# Reading a nanobody's interface with SaV-like, swap by swap

The target, SaV-like (possibly a single domain of it): MSGGHFNYKQIVLLDMADDIGSAIFNNDSTEKDMFGDNIGNRYSPETIAEFEKAVKALKLAYVYAQRIDWLLSGDDGEDSFHKRLQAQLGELK

The starting nanobody: QVQLQESGGGSVQAGGSLKLSCAASGRTDDIYLMGWFRQAPGQDREFVATITLLGRTYYADSVKGRFTISRDNAKNTGYLQMNSLKPEDTAVYYCAAGGLFLDIPGLKYDYWGQGTQVTVSS

The predicted pose of the binder on its target:
């Protein structure tokens, strides 16, 4: 069961969050890509902390977009929308 | 609640291959991350690999190029293909799973299996 109101574009938010998460994971890696460049960017801890905030923000945006998509598509009613939204927001703790 | 069941462990000679499976049951629609960790006797548990719902993969440096993580979302099952096994890969391997807001590749996964032994003889 899925929505479709946004043509599923909200998944891009999660994909961007995954992509930034990969950059965080690889930041200190010494591995080289096929061109001989480090895959790790070696950003400072302060910069990485901002990346972590961005991942949270994108995932939060995805949760709201997904819940609203289901509501606007008729796949949820208002009661189940609020219940599911609060459950997912509670996971941020 | 999510329950995780590992299978596929065993003994193999160095250079061999094994494929681990992790079947999830229960409230599996909450699973965003599936991962594998391992613990050798006298060592801390270490990260091996993780995969997101969208298929993005992360590997420990010690296993890159030799291990491949995958998942079948329709079956709620994760897999770890282990090739070119070395004696230092000997450990108990644990499947883990977590929700959307867990750090990648943190050790704070919500759900853990009981572990499956992998033994690589020289």
């Amino acid at each position: 069961m899925s929505g479709g109101h946004f043509n599923y574009k909200q998944i891009v938010l999660l994909d961007m969050a995954d992509d930034i998460g990969s950059a965080i994971f690889n930041n200190d890696s010494t591995e080289k890509d096929m061109f001989g460049d480090n895959i790790g960017n070696r950003y400072s801890p302060e910069t990485i902390a901002e990346f972590e905030k961005a991942v949270k923000a994108l995932k939060l945006a995805y949760v709201y977009a997904q819940r609203i998509d289901w509501l606007l598509s008729g796949d949820d009613g208002e009661d189940s929308f609020h219940k599911r939204l609060q459950a997912q927001l509670g996971e941020l703790k | 609640q999510v329950q995780l069941q590992e299978s596929g462990g065993g003994s193999v000679q160095a250079g061999g291959s094994l494929k681990l499976s992790c079947a999830a049951s229960g409230r599996t629609d909450d699973i965003y991350l599936m991962g594998w960790f391992r613990q050798a006797p006298g060592q801390d548990r270490e990260f091996v690999a993780t995969i997101t719902l969208l298929g993005r993969t992360y590997y420990a440096d010690s296993v890159k190029g030799r291990f491949t993580i995958s998942r079948d979302n329709a079956k709620n099952t994760g897999y770890l293909q282990m090739n070119s096994l070395k004696p230092e890969d000997t450990a108990v391997y644990y499947c883990a799973a977590g929700g959307l807001f867990l750090d990648i590749p943190g050790l704070k996964y919500d759900y853990w299996g009981q572990g499956t032994q992998v033994t690589v003889s020289s």

The site is mostly helical. Target residues D15, D18 and D19 form an acidic strip, flanked by I11 and L14 on one side and G21, S22 and F25 on the other. The binder's CDR2 lies along this stretch, while its CDR3 reaches target K59, V63, E91 and L92.

Nothing here is measured: every structure is predicted, and every binding outcome is inferred from those predictions. Numbering runs sequentially along each chain, not by an antibody scheme. Swaps are always in the binder, and each variant is compared with the template, the best design so far.

## Y58->V

What happens to predicted binding with Y58->V? It gets much weaker. In CDR2, Y58 rests on target S22 and F25 and hydrogen-bonds to the backbone of D18. Valine yields no reliable pose, probably because it is too short to cover that surface.

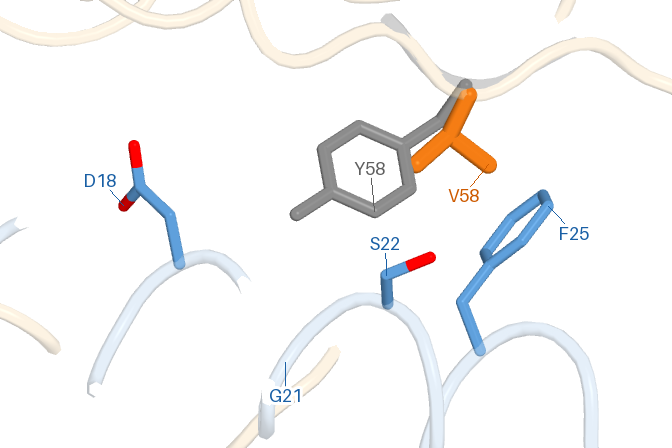
Y58->V overlaid on the earlier pose near target D18, S22 and F25, with the old side chain gray, the new one orange and target residues blue. The close-ups each come from a single predicted structure, whose polar contacts are dashed; the text goes by what most predictions agree on, which may be fewer bonds.

## F101->Y

True or false: F101->Y boosts predicted affinity. False; it drops sharply. This CDR3 ring sits against target K59, V63, E91 and L92, and with tyrosine no convincing complex emerges. The added hydroxyl may not fit there.

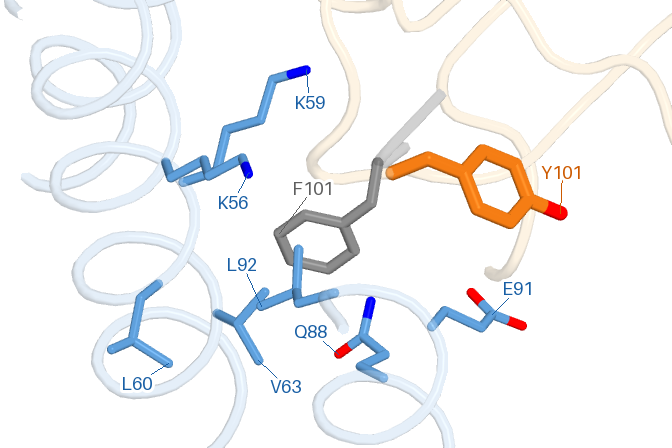
F101->Y beside target K59, V63, E91 and L92.

## Y58->H

Is the modelled interaction likely to be reinforced by Y58->H? No, it is badly undermined. Histidine keeps a ring, but the docking becomes uncertain. A smaller, more polar ring seems a poor partner for target F25.

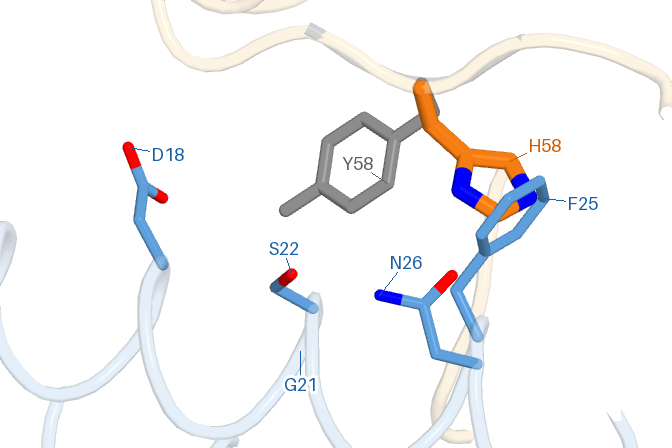
Y58->H overlaid on the earlier pose near target D18, S22 and F25.

## T52->H

Up, down or flat: where does T52->H take computed binding? Far down. T52, in CDR2, presses against target D18 and hydrogen-bonds to it. Histidine gives no dependable pose, which suggests there is little spare room.

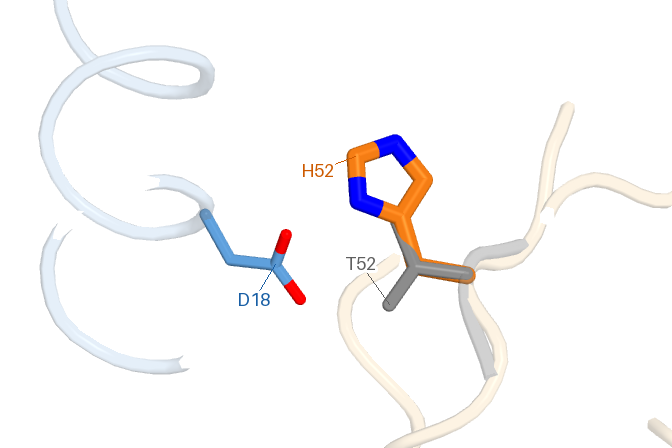
T52->H overlaid on the earlier pose beside target D18.

## D30->G/P105->R

Does D30->G/P105->R compromise predicted binding? No, it is an improvement. Position 30, in CDR1, has no lasting target contact either way, and arginine in CDR3 leans on target F25 as proline did. Binder R56 gains contact with target S22, while Y58 loses its hydrogen bond and L100 its packing against target K59.

These shifts do not clearly explain the gain, and neither swap can be credited alone. Both enter the template.

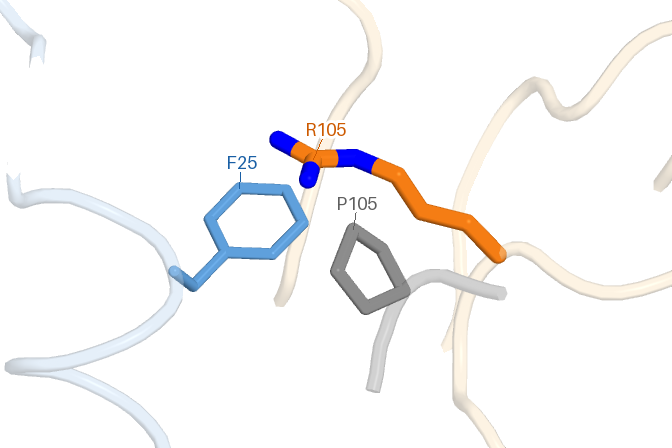
P105->R beside target F25.

## G30->D/L53->G/R105->P

Is G30->D/L53->G/R105->P expected to be a better, worse or equivalent binder? A far worse one, with no settled pose. Two swaps restore the starting residues, leaving L53->G as the only difference from the starting design, which does dock. L53 has no steady hold on the target, so it may instead support the shape of CDR2.

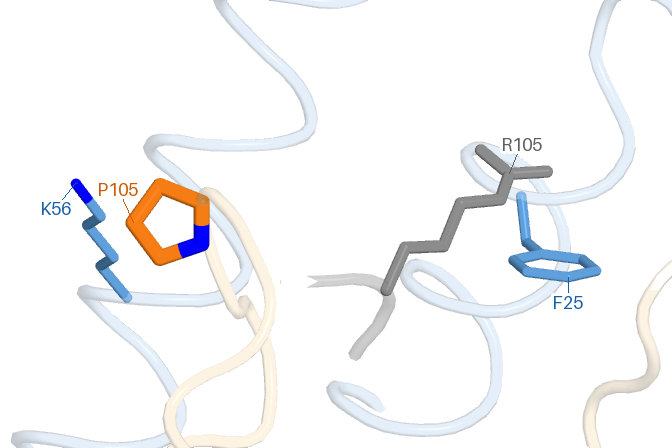
R105->P overlaid on the earlier pose near target F25 and K56.

## Y58->F

What does Y58->F do to modelled binding? It improves it. Phenylalanine keeps the contacts with target S22 and F25 and adds G21. Elsewhere, binder L100 trades target Y62 for K59, and binder Y32 loses its contact with K59.

The tyrosine's hydrogen bond is already absent in this template, so dropping the hydroxyl plausibly costs little and lets the ring settle over the glycine. F58 is carried forward.

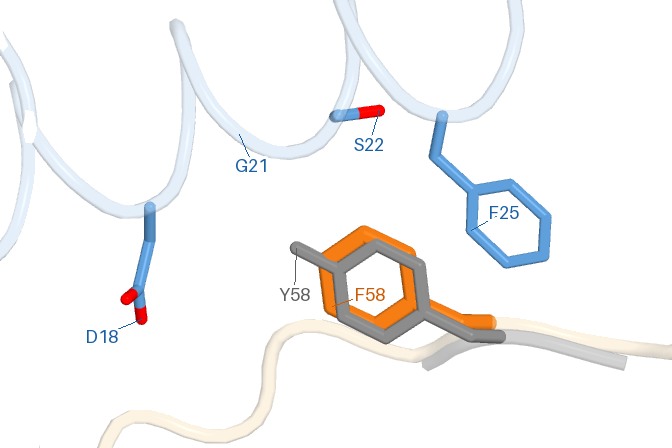
Y58->F among target G21, S22 and F25.

## R56->K/F101->N/I104->F

True or false: R56->K/F101->N/I104->F raises computed affinity. False; it falls steeply, and no trustworthy pose remains. In the template, R56 forms a salt bridge with target D19, F101 lies against V63 and its neighbours, and I104 grazes F25. Losing the ring at 101 could matter, but this variant cannot separate the swaps.

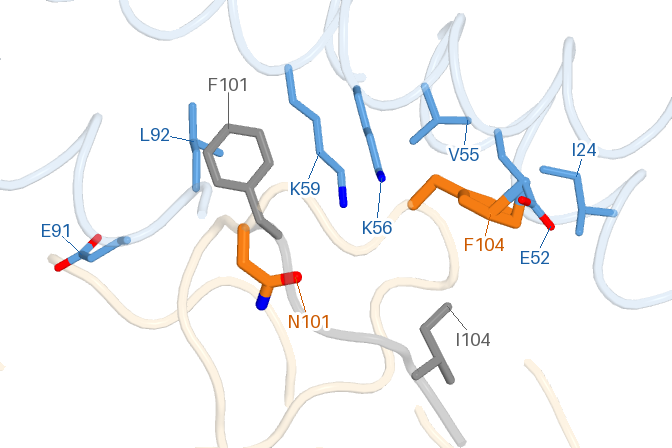
F101->N/I104->F near target I24, V55, K59, E91 and L92.

## T52->R/L54->H/R105->L

Should T52->R/L54->H/R105->L reinforce the predicted interaction? No, it severely undermines it, leaving the pose unresolved. The variant replaces the threonine bonded to target D18, the leucine on I11, L14 and D15, and an arginine that in this template hydrogen-bonds to the backbone of F25. Crowding at D18 is one possible cause among several.

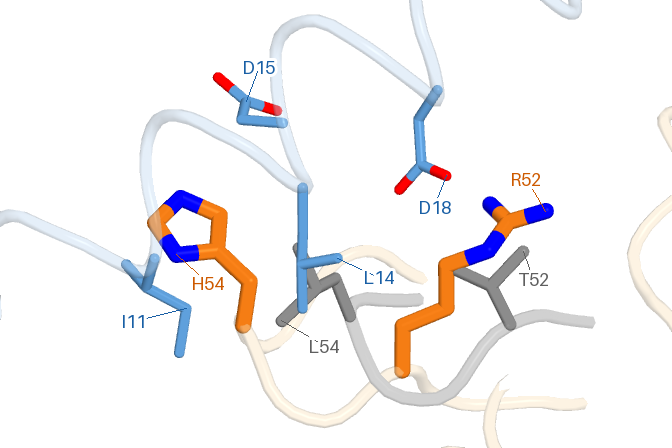
T52->R/L54->H near target I11, L14, D15 and D18.

## T52->Y/F101->W/R105->Y

Up, down or flat for modelled binding with T52->Y/F101->W/R105->Y? Down, by a wide margin. Large aromatics replace the residues touching target D18, V63 and F25, and no credible docking results. This fits the earlier signs of limited room at binder positions 52 and 101, without singling out either.

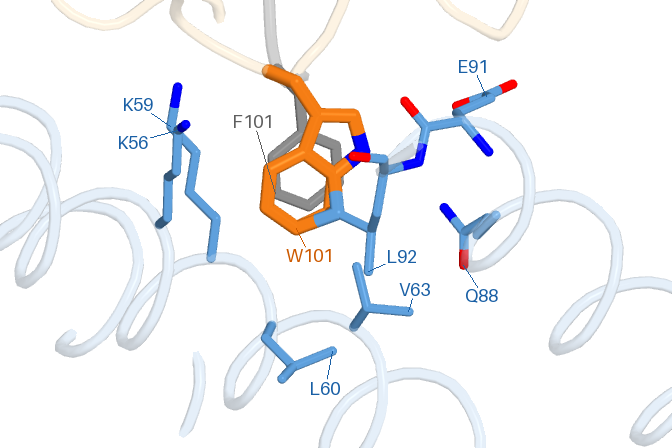
F101->W beside target K59, V63, E91 and L92.

## L100->M/F101->P

Does L100->M/F101->P compromise expected binding? Yes, heavily. L100 touches target L14 and K59, and its backbone hydrogen-bonds to K59. The variant finds no clear pose. Proline removes the neighbouring aromatic ring and restricts the backbone, which might distort CDR3, though methionine may contribute too.

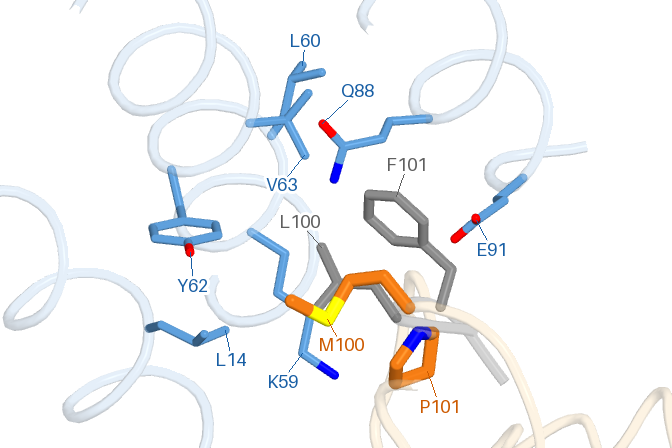
L100->M/F101->P overlaid on the earlier pose near target L14, K59, V63 and E91.

## D103->N/I104->F

How does D103->N/I104->F rate in prediction: better, worse or equivalent? Worse. Position 103 stays without a steady contact. Where I104 brushes target F25, phenylalanine only brushes G21 and F25, while binder F101 picks up target L60. The new ring seems to find no snug seat, but the contacts do not really account for the decline.

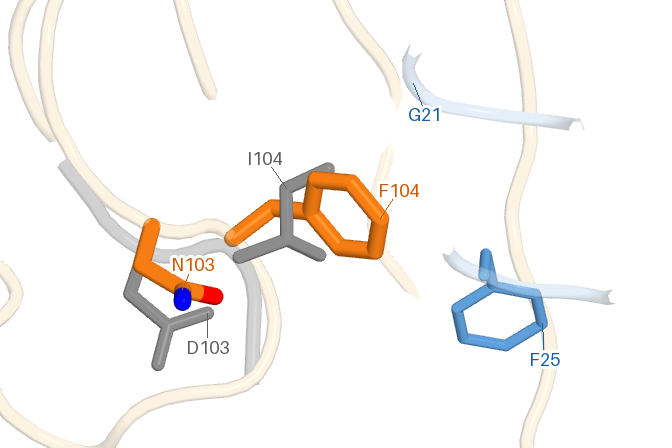
D103->N/I104->F near target G21 and F25.

## L33->A/F101->N/I104->F

What happens to predicted binding with L33->A/F101->N/I104->F? It improves. N101 only skims target E91 and L92, but F104 now nestles against G21, I24 and V55, a nonpolar surface well suited to a ring. Binder L102 gains a backbone hydrogen bond to target K59, Y32 regains K59, and K64 packs against target E31. R105 gives up its packing on F25.

CDR3 appears to shift its grip from position 101 to 104. Neither leucine nor alanine at 33, in CDR1, holds the target, so any effect there is probably indirect. All three swaps join the template.

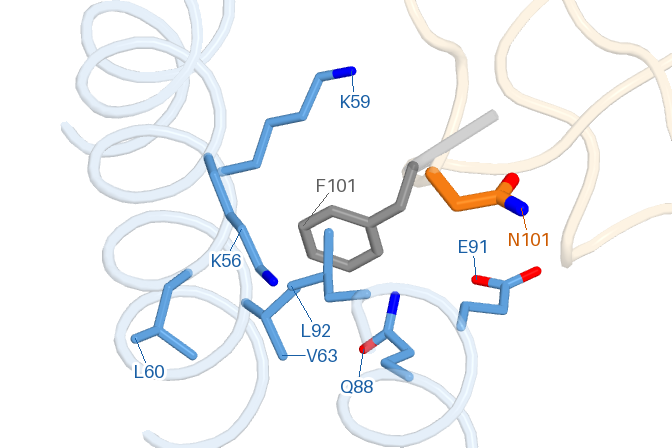
F101->N near target K59, V63, E91 and L92.

## R56->K/D103->N

True or false: R56->K/D103->N boosts modelled affinity. False; it stays about level. Lysine keeps the salt bridge to target D19 but loses the one to D15. Asparagine removes a negative charge near target E52, and binder N101 moves against target E91. None of this adds up to a gain, so the template stands.

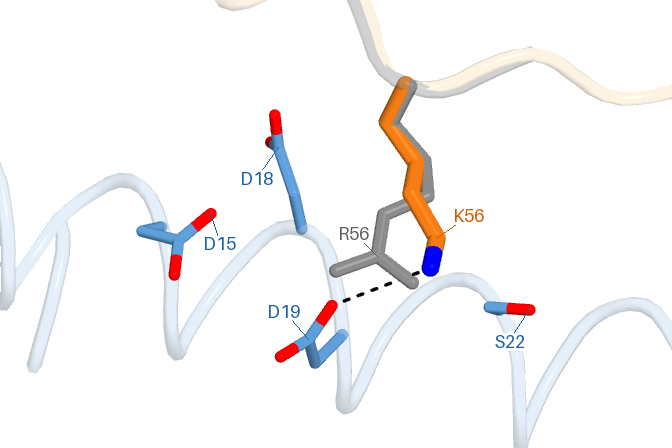
R56->K beside target D15, D18 and D19.

## R56->K

Is R56->K alone likely to reinforce the computed interaction? No, it leaves it much as it is. Lysine again touches target D18 and pairs with D19, so the D15 bridge looks dispensable. The template keeps arginine, and comparison with the previous variant suggests that D103->N is neutral too.

This sequence also differs from the earlier R56->K/F101->N/I104->F variant only by L33->A, yet it docks. Alanine therefore seems to enable the new CDR3 arrangement, perhaps by making room for it.

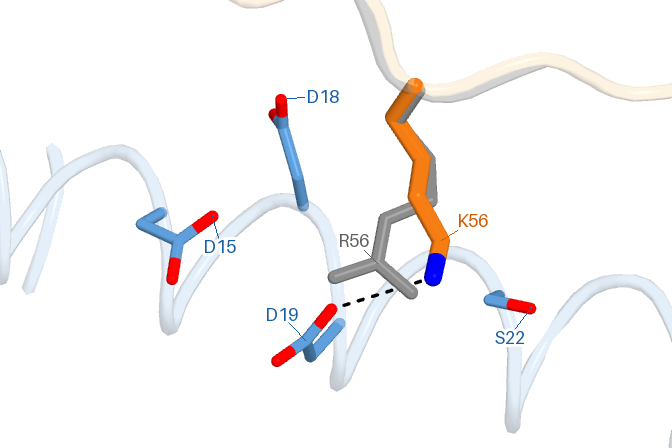
R56->K, as a single swap, beside target D15, D18 and D19.

## Y32->R/L54->E/F58->Y

Up, down or flat: how does Y32->R/L54->E/F58->Y affect predicted binding? Sharply down, with no stable placement. Y32 lies on target L14 and K59 and hydrogen-bonds to D18, L54 covers I11, L14 and D15, and F58 covers G21, S22 and F25. Tyrosine at 58 docks in earlier designs, so the new charges are likelier causes: arginine near target K59 and glutamate near D15 could both be repelled.

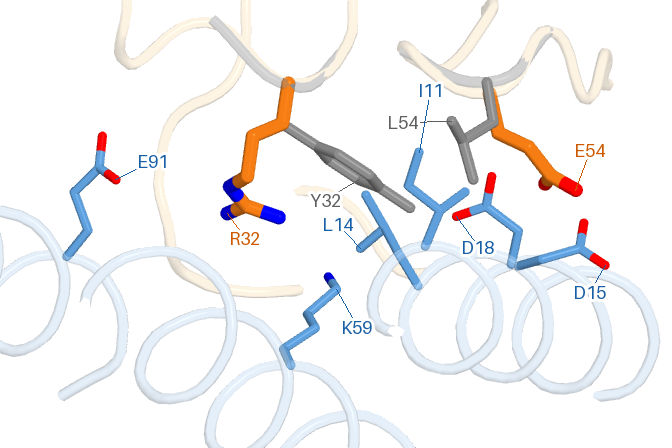
Y32->R/L54->E overlaid on the earlier pose near target L14, D15, D18 and K59.

## What this target wants from a binder

The best design carries D30->G/L33->A/Y58->F/F101->N/I104->F/P105->R. It is predicted to bind far better than the start, with moderate confidence in its modelled interface.

Its sequence: QVQLQESGGGSVQAGGSLKLSCAASGRTDGIYAMGWFRQAPGQDREFVATITLLGRTFYADSVKGRFTISRDNAKNTGYLQMNSLKPEDTAVYYCAAGGLNLDFRGLKYDYWGQGTQVTVSS

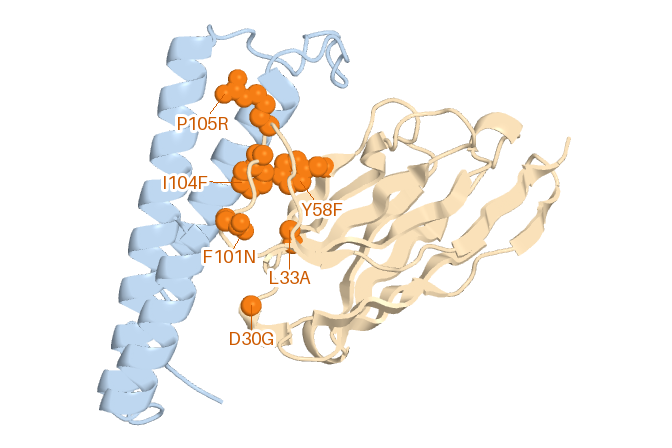
The final complex, with the target pale blue, the binder pale orange and side chains that differ from the start as orange spheres.

Along the acidic strip, the predictions favor a small hydrogen-bonding residue at binder position 52, Y32 also bonding to target D18, and arginine or lysine at 56 facing D19. On either side they favor nonpolar cover: L54 over target I11 and L14, and phenylalanine at 58 over G21, S22 and F25. Binder F47 and L107 also rest on F25.

In CDR3, they favor F104 against target G21, I24 and V55, accompanied by binder A33 and N101. The backbones of binder L100 and L102 hold target K59, and in the final model R105 forms a salt bridge with target E52.

The predictions discourage bulk at binder position 52, valine or histidine at 58, glycine at 53, and enlarging the ring at 101. New charges at 32 and 54 look risky, though they are only tried together. Residues with no steady target contact deserve care as well, since they may determine how the loops sit.